A leucine on one of the target's helices sits amid several antibody side chains, with more hydrophobic residues beside it and an aspartate farther along. The target is a polymerase nucleotidyl transferase domain-containing protein from the Patescibacteria group, possibly just one domain of it.

Target sequence: MKLSKKDLQKIIKILKQHEVKSAGLFGSYARGEATKKSDIDFLIEFNNKNTKSLLDIVALKLDLEDNLKKKCDIVTKRGLHFRIRPYVKKDLIKLYD

Starting antibody Fv: VH: QVQLQQSGPELVKPGASVKMSCKASGYTSEYLVIGWVKQRTGQGLEWIGEILIGYDETYYNEKFKDKATLTADKSSNTAYMQLSSLTSEDSAVYFCARVNLRLGAALDYWGQGTTVTVSS VL: DIELTQSPASLSASVGETVTITCRASGNINKEVAWYQQKQGKSPQLLVYKASKLFDGVPSRFSGSGSGTQYSLKINSLQPEDFGSYYCQHVFTSRLITFGGGTKLEIK

Co-folded model of the target and the binder:
């Protein structure tokens, strides 16, 4: 299952509205292995990351989910676990930076 | 339709502490954020801070970070605010409100307020 | 940090009049503005969020507008129940949340 061009345009608009400096896809959607049950996994970096909190991540997650009708997981570069970092880098499809 | 029930009025002495509660019912969201607002008699609204229940993630107005402590109990959907080292400047009505992250963090449901009176 | 200057501080008007309350931000707040009504002895109630979106159940005589640093709440054809205090709020989830100083709307 693959994200449409219209969905990608909508995602980028939402990310920018939430002050996301850079973003990419990873996980099953990035690998072309997504099913109807698959989460959409985003790797992001906020502008002014020192003023952002878990509430900002939750707000972004909810906005994406409401617009895409799919479960979304948001991971920041700072929050990326060291053991999965090489795996994410291998899969990453940049949306913008 | 979320309802927020706050604990009753408090009469306290200077230098003491007080802890008030805000219980949410009618829960419909995975994420419950409770904010706290101070209002002195005849004055405007001041933001104190907020807590994401279940994660104990808190964010404070710098003015209140040494005055207020926000905690929560996920099992009862109850937020708490403790005010320390009370002075007459702390006499006010304290409201809790739900921060609706889908409405740009607007405060869409409010508790009835808890009146704190600090007397000598 | 963003400061909000609300004007006027008080306003007298008659039933049936149209009034406008303004909120000026010290920097661009990108329509992240909410408006609240508070009647004497009661909790505030949300009227408008994201500058112009009317909260459910709020009468259509209330409207919000603005962009950048300047925002307004307009109340058309005032009703007796509209008298009270009004507050604007800057509304970012992770930033300092601030209220304007308030506007007391009194019967003339």
């Amino acid at each position: 299952m693959k994200l449409s061009k219209k969905d990608l345009q909508k995602i980028i608009k939402i990310l920018k509205q939430h002050e996301v400096k850079s973003a990419g896809l990873f996980g099953s959607y990035a690998r072309g292995e997504a099913t109807k049950k698959s989460d959409i996994d985003f790797l992001i970096e906020f502008n002014n990351k020192n003023t952002k909190s878990l509430l900002d991540i939750v707000a972004l997650k909810l906005d994406l989910e409401d617009n895409l009708k799919k479960k979304c997981d948001i991971v920041t570069k700072r929050g990326l676990h060291f053991r999965i970092r090489p795996y994410v880098k291998k899969d990453l499809i940049k949306l913008y930076d | 339709q979320v309802q927020l029930q706050q604990s009753g009025p408090e009469l306290v002495k200077p230098g003491a502490s007080v802890k008030m509660s805000c219980k949410a019912s009618g829960y419909t969201s995975e994420y419950l954020v409770i904010g706290w607002v101070k209002q002195r008699t005849g004055q405007g609204l001041e933001w104190i801070g907020e807590i994401l229940i279940g994660y104990d993630e808190t964010y404070y107005n710098e003015k209140f970070k040494d005055k207020a402590t926000l905690t929560a109990d996920k099992s009862s959907n109850t937020a708490y605010m403790q005010l320390s080292s009370l002075t007459s400047e702390d006499s006010a009505v304290y409201f809790c409100a739900r921060v609706n992250l889908r409405l740009g963090a607007a405060l869409d449901y409010w508790g009835q307020g808890t009146t704190v009176t600090v007397s000598s | 940090d963003i400061e909000l200057t609300q004007s006027p501080a008080s306003l007298s008007a008659s039933v049936g009049e149209t009034v406008t309350i303004t909120c000026r931000a010290s920097g661009n707040i990108n329509k992240e503005v909410a408006w609240y009504q508070q009647k004497q002895g009661k909790s505030p109630q949300l009227l408008v969020y994201k500058a112009s979106k009317l909260f459910d159940g709020v009468p259509s005589r209330f409207s919000g507008s603005g962009s950048g640093t300047q925002y307004s709440l307009k109340i058309n054809s005032l009703q007796p129940e509209d008298f009270g205090s009004y507050y604007c709020q800057h509304v970012f989830t992770s930033r300092l949340i601030t209220f304007g100083g308030g506007t007391k709307l009194e019967i003339k």

The antibody's heavy and light chains are marked HC and LC, each numbered sequentially, and residues without a chain label belong to the target. That central leucine is Leu55. Every structure here, and every gain, loss or neutral effect, is computed rather than measured. Each step edits the parent sequence, meaning the best design so far.

## Step 1: HC R102K

Can lysine stand in for arginine? HC Arg102, in CDR-H3, lies against Leu62 and forms a salt bridge with Asp66. The variant is predicted to bind far worse, and no reliable complex emerges. Charge alone seems insufficient: arginine's reach and broad guanidinium group probably matter too.

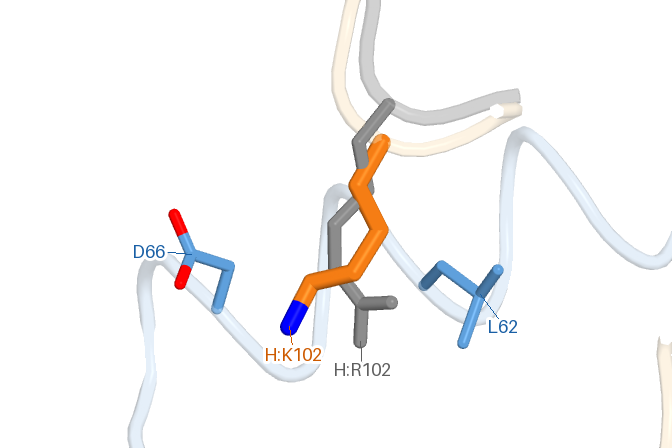
HC R102K near Leu62 and Asp66, with the old side chain gray, the new one orange and target residues blue. In every panel, a dashed line is a polar contact in that particular model; the text counts only contacts that most of the models share.

## Step 2: HC L52A, HC L101K, LC T93N

What happens when two leucines change together? HC Leu52 touches Leu54 and Leu55, HC Leu101 covers Val58 and Ala59, and LC Thr93 grazes Asp56. The set is computed to be strongly unfavorable, leaving the pose uncertain. Lost hydrophobic surface and a charge on a greasy patch are both plausible causes.

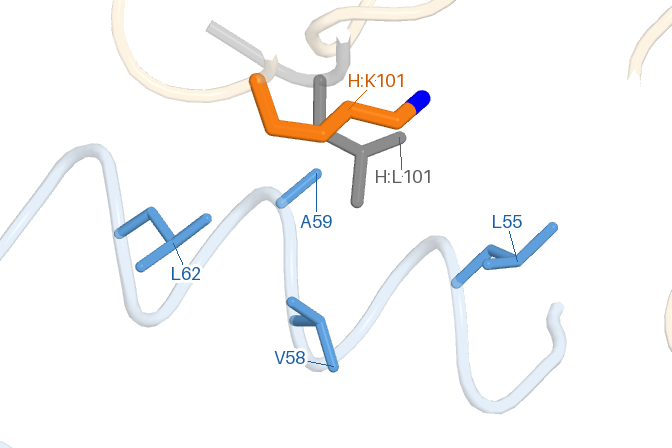
HC L101K with Leu55, Val58, Ala59 and Leu62.

## Step 3: HC L101I

Does an isomer make a difference? HC Leu101 rests on Val58 and Ala59. With isoleucine there, the antibody is predicted to bind much worse and finds no convincing placement. Isoleucine is similarly hydrophobic but branches nearer the backbone, so shape is the likely issue.

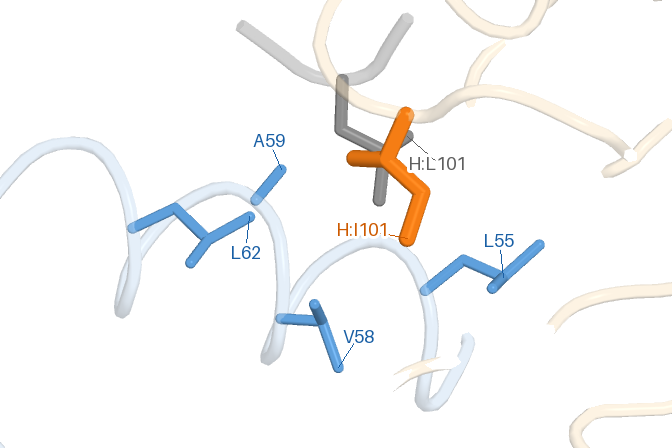
HC L101I with Leu55, Val58, Ala59 and Leu62.

## Step 4: HC R102Y

How does a ring fare opposite Leu62 and Asp66, the partners of HC Arg102? The edit is computed to be highly unfavorable, with no dependable pose. Tyrosine cannot form the salt bridge. Together with the lysine result, this suggests a need for both arginine's charge and its geometry.

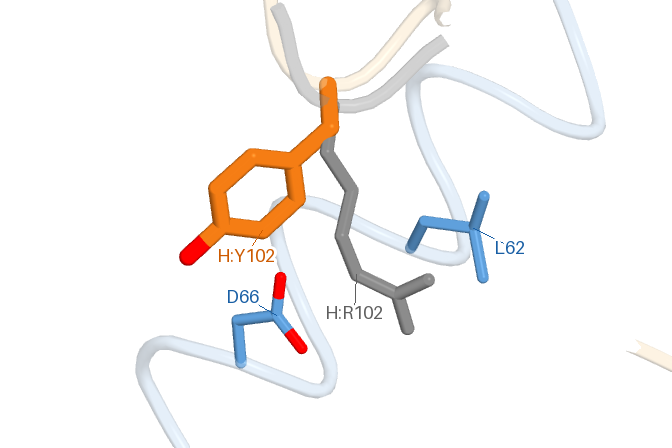
HC R102Y laid onto the parent's pose, with Leu62 and Asp66.

## Step 5: HC E57T, LC I29L

What comes of pairing a contact edit with a more distant one? HC Glu57, in CDR-H2, leans on Leu54, while LC Ile29, in CDR-L1, has no lasting target contact. The pair is predicted to bind far worse, without a trustworthy complex. Threonine may be too short for Leu54, though this step cannot separate the edits.

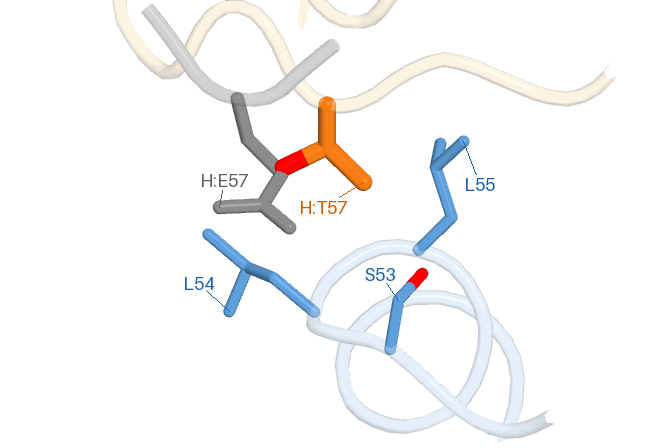
HC E57T with Ser53, Leu54 and Leu55.

## Step 6: HC V33I, HC L101V

Can one hydrophobic side chain grow while another shrinks? HC Val33 meets Leu55, and HC Leu101 meets Val58 and Ala59. This trade is computed to be very unfavorable, and the docking is unresolved. Valine shares the early branching of the isoleucine in step 3, making HC L101V a suspect, but HC V33I may contribute.

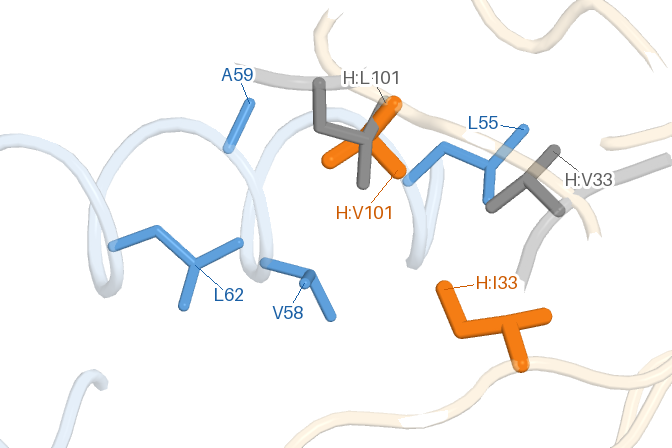
HC L101V and HC V33I with Leu55, Val58, Ala59 and Leu62.

## Step 7: HC Y31L, HC Y55R

Are the tyrosines replaceable? HC Tyr31, in CDR-H1, spans Val58, Lys61 and Leu62, and HC Tyr55 touches Leu54. Without them the design is predicted to bind much worse, and no clear pose forms. Flat rings may cover this surface more fully, although either edit could be responsible.

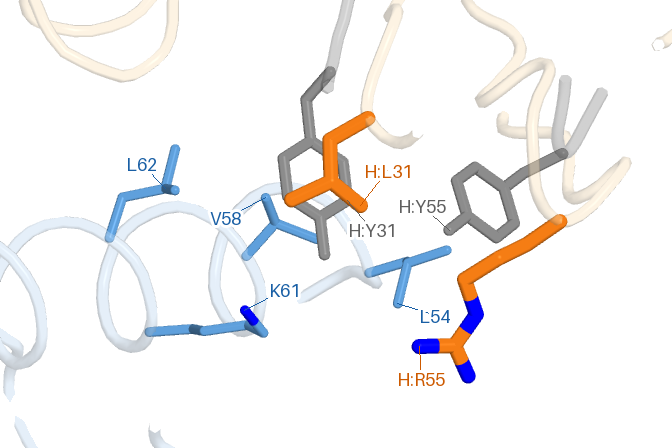
HC Y31L and HC Y55R with Leu54, Val58, Lys61 and Leu62.

## Step 8: LC I29L

What does this edit do alone, given that LC Ile29 makes no steady contact? The variant is predicted to bind better and becomes the parent sequence. LC Leu29 also stays off the target, but HC Arg102 now packs against Asp66, and LC Arg95 against Ser53 and Leu55. The effect is presumably indirect, perhaps through loop positioning. It also points to HC E57T as the trouble in step 5.

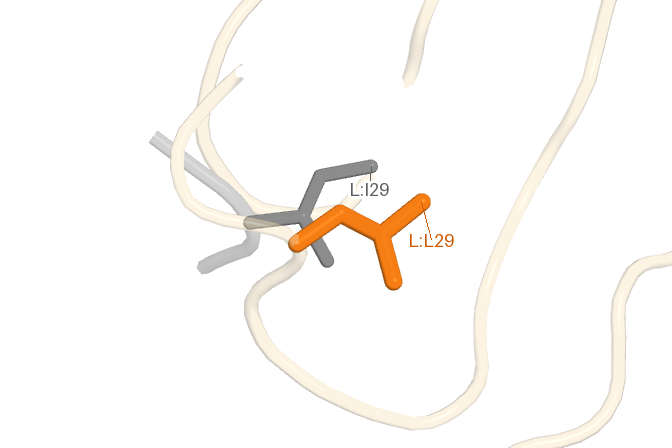
LC I29L, with no target residue close enough to draw.

## Step 9: HC L52I, HC R102P

How do isoleucine and proline suit these loops? HC Leu52 contacts Leu55, and HC Arg102 holds Leu62 and Asp66. The combination is computed to be strongly unfavorable, yielding no credible complex. Proline removes the salt bridge and constrains the backbone, which could suffice, so the effect of HC L52I remains unknown.

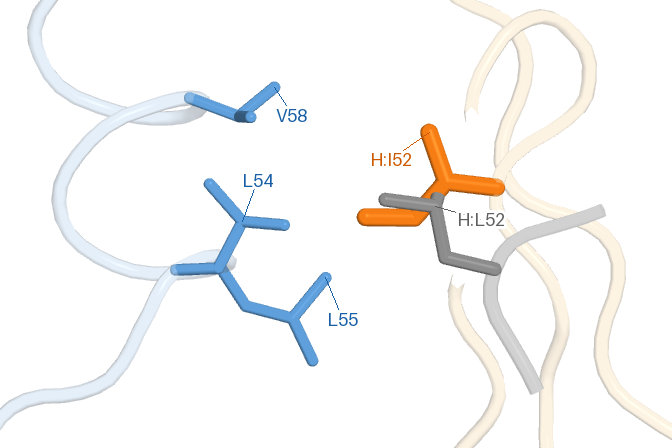
HC L52I with Leu54, Leu55 and Val58.

## Step 10: HC E30S, HC L101I, LC R95K

Does new company change how HC L101I behaves? HC Leu101 now touches Leu55, Val58 and Ala59, LC Arg95 touches Ser53 and Leu55, and HC Glu30 has no stable partner. The trio is predicted to bind far worse, its placement uncertain. That fits step 3, while saying little about the other edits.

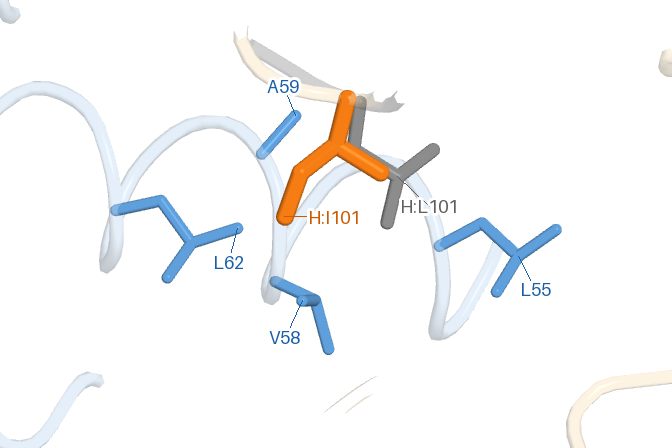
HC L101I laid onto the parent's pose, with Leu55, Val58, Ala59 and Leu62.

## Step 11: HC E50I, LC E32K, LC L96R

What follows from redistributing charge? HC Glu50 sits against Leu55, while LC Glu32 and LC Leu96 lack steady contacts. These edits are computed to be favorable, and all carry forward.

LC Lys32 forms a salt bridge with Glu19, despite the like charge of nearby Lys52. HC Ile50 only brushes Leu55, and LC Arg96 stays clear of the target. HC Tyr55 regains contact with Leu54, while LC Arg95 leaves Leu55. The new bridge and the removal of an acid beside a leucine could both help, but neither is tested alone.

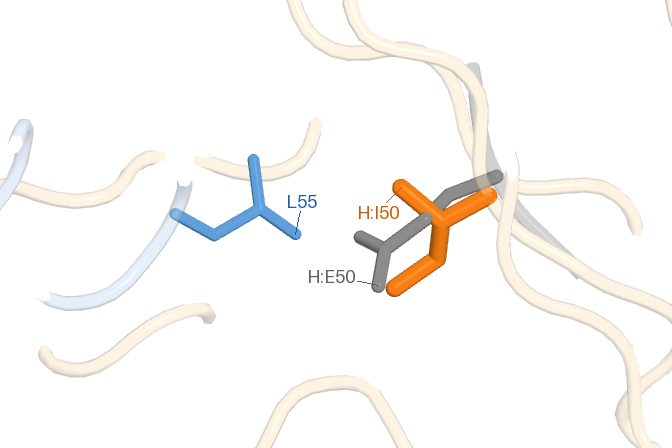
HC E50I with Leu55.

## Step 12: LC F92A, LC R95S

What if CDR-L3 gets smaller side chains? LC Phe92 has no persistent contact, while LC Arg95 now rests on Thr51 and hydrogen-bonds to its backbone. The trimmed design is predicted to bind better, making it the new parent sequence.

LC Ala92 remains off the target, and LC Ser95 just skims Thr51, Ser53 and Leu55. Their neighbors make the gains: LC Ser94 packs against Asp56 and hydrogen-bonds to it through the binder's backbone, and LC Arg96 reaches Thr51. Less bulk may let the loop settle closer.

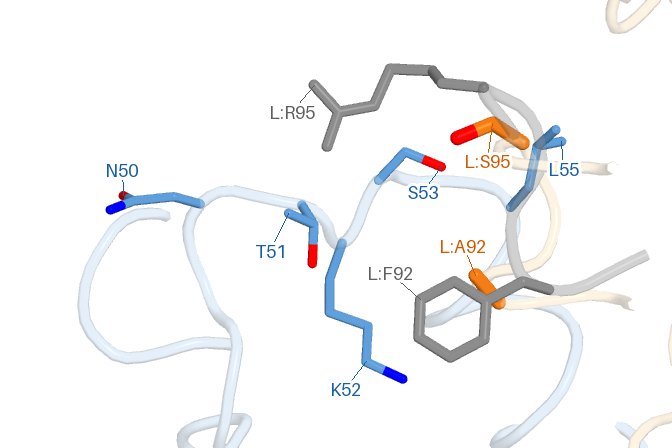
LC R95S and LC F92A with Thr51, Lys52, Ser53 and Leu55.

## Step 13: HC E30F, HC Y55G, HC E57Y

Can the aromatic rings be rearranged? HC Tyr55 and HC Glu57 both touch Leu54, whereas HC Glu30 has no regular contact. The result is computed to be very unfavorable, and the pose shifts.

HC Tyr57 hydrogen-bonds to Ser53 and packs against it and Leu55, but HC Phe30 and HC Gly55 find no steady partners. HC Tyr31 loses Leu62, HC Leu52 loses Leu54, and HC Tyr59 loses Ser53. Uncovering Leu54 probably costs more than the new contacts return.

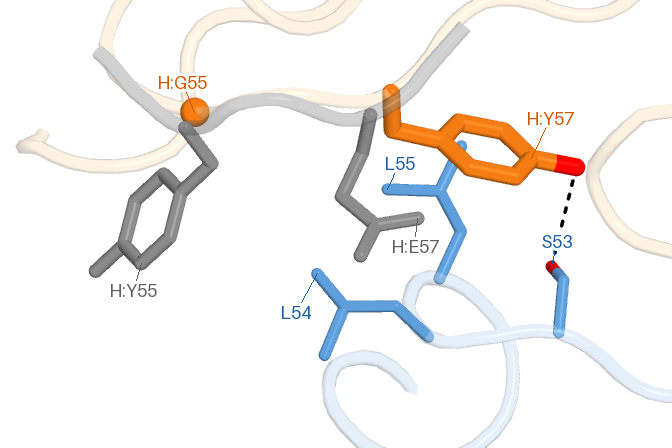
HC E57Y and HC Y55G with Ser53, Leu54 and Leu55.

## Step 14: HC Y55F, LC T93Y

What if one tyrosine goes and another arrives? HC Tyr55 lies on Leu54, and LC Thr93 lightly touches Thr51, Lys52 and Asp56. This variant is predicted to bind worse. HC Phe55 keeps Leu54 and LC Tyr93 presses on Thr51 and Lys52, but LC Ser94 loses its Leu55 contact and its hydrogen bonds to Asp56. The added bulk may displace CDR-L3, though the missing HC hydroxyl could also matter.

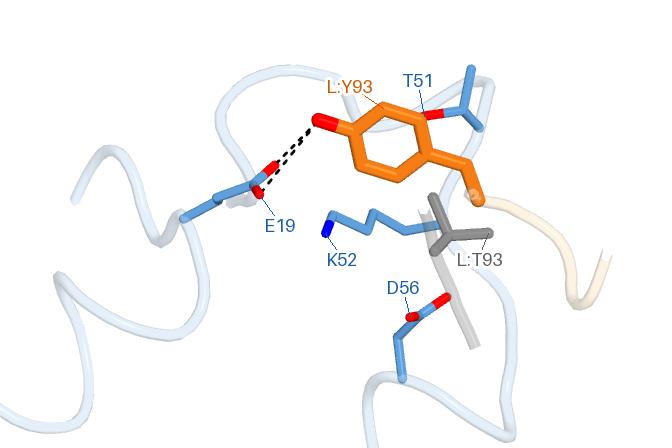
LC T93Y with Glu19, Thr51, Lys52 and Asp56.

## Step 15: HC T28I, HC T58A, HC G104R

Do peripheral positions matter? HC Thr28, HC Thr58 and HC Gly104 all lack steady target contacts. The edits are computed to be roughly neutral, and the parent sequence stays. HC Arg104 merely grazes Gln17 and His18, apparently too lightly to help, and the others remain out of contact.

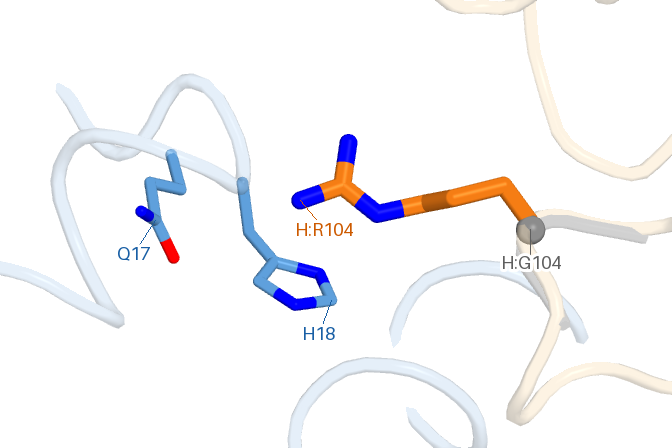
HC G104R with Gln17 and His18.

## Step 16: HC E57V

Would a hydrophobic residue suit the spot where HC Glu57 meets Leu54? Valine is predicted to bind worse than glutamate here. It still touches Leu54, but HC Leu52 loses that residue and LC Arg96 loses Thr51. Considering threonine and tyrosine as well, glutamate's flexible shape or its charge may help seat the loops, though the contacts do not settle which.

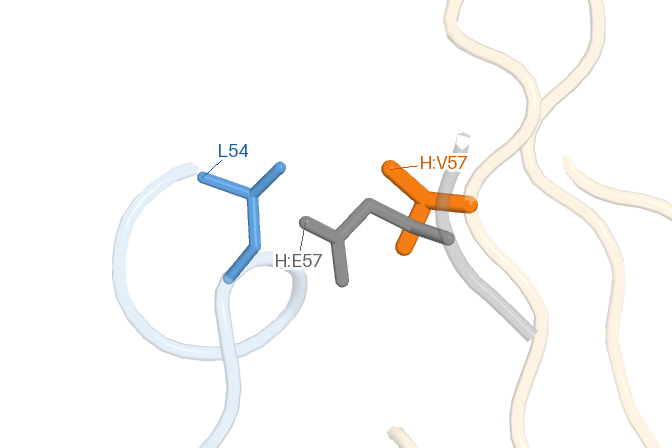
HC E57V with Leu54.

## Step 17: HC V33M, LC S95D, LC R96N

How do a longer hydrophobe and a more acidic CDR-L3 combine? HC Val33 contacts Leu55, LC Ser95 skims Thr51, Ser53 and Leu55, and LC Arg96 lies against Thr51. Together the edits are computed to be strongly unfavorable, with no reliable pose. Crowding at Leu55, an acid beside it or loss of the Thr51 contact could each contribute.

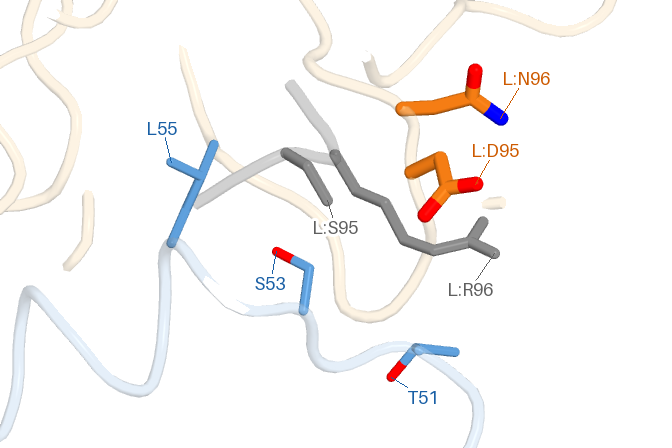
LC S95D and LC R96N laid onto the parent's pose, with Thr51, Ser53 and Leu55.

## What this target wants

The best design comes from step 12 and carries HC E50I with LC I29L, E32K, F92A, R95S and L96R. It is predicted to bind far better than the start, with a confidently modelled interface.

Final sequence: VH: QVQLQQSGPELVKPGASVKMSCKASGYTSEYLVIGWVKQRTGQGLEWIGIILIGYDETYYNEKFKDKATLTADKSSNTAYMQLSSLTSEDSAVYFCARVNLRLGAALDYWGQGTTVTVSS VL: DIELTQSPASLSASVGETVTITCRASGNLNKKVAWYQQKQGKSPQLLVYKASKLFDGVPSRFSGSGSGTQYSLKINSLQPEDFGSYYCQHVATSSRITFGGGTKLEIK

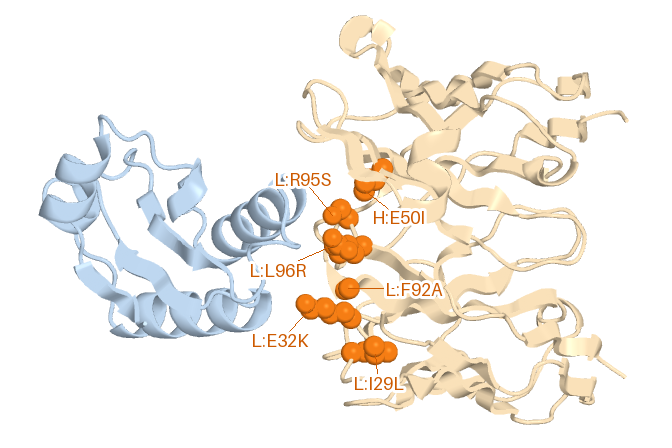
The final complex, with the target pale blue, the binder pale orange and side chains that differ from the start as orange spheres.

The predictions favor close-fitting cover for the target's hydrophobic helix. HC Val33, Ile50, Leu52 and Tyr59 surround Leu55, while HC Leu52, Tyr55 and Glu57 meet Leu54. HC Tyr31 lies across Val58, Lys61 and Leu62. Single edits give the clearest preferences: leucine at HC 101 over Val58 and Ala59, arginine at HC 102 for Asp66, glutamate at HC 57, and leucine at LC 29 behind the interface.

At the polar edge, the favored design pairs LC Lys32 with Glu19 and LC Arg96 with Thr51. Small residues at LC 92 and 95 accompany LC Ser94's hydrogen bonds to Asp56, although this evidence comes from grouped edits.

The predictions argue against early-branching side chains at HC 57 and 101, against replacing HC Arg102 even with lysine, and more tentatively against uncovering Leu54 or adding bulk at LC 93.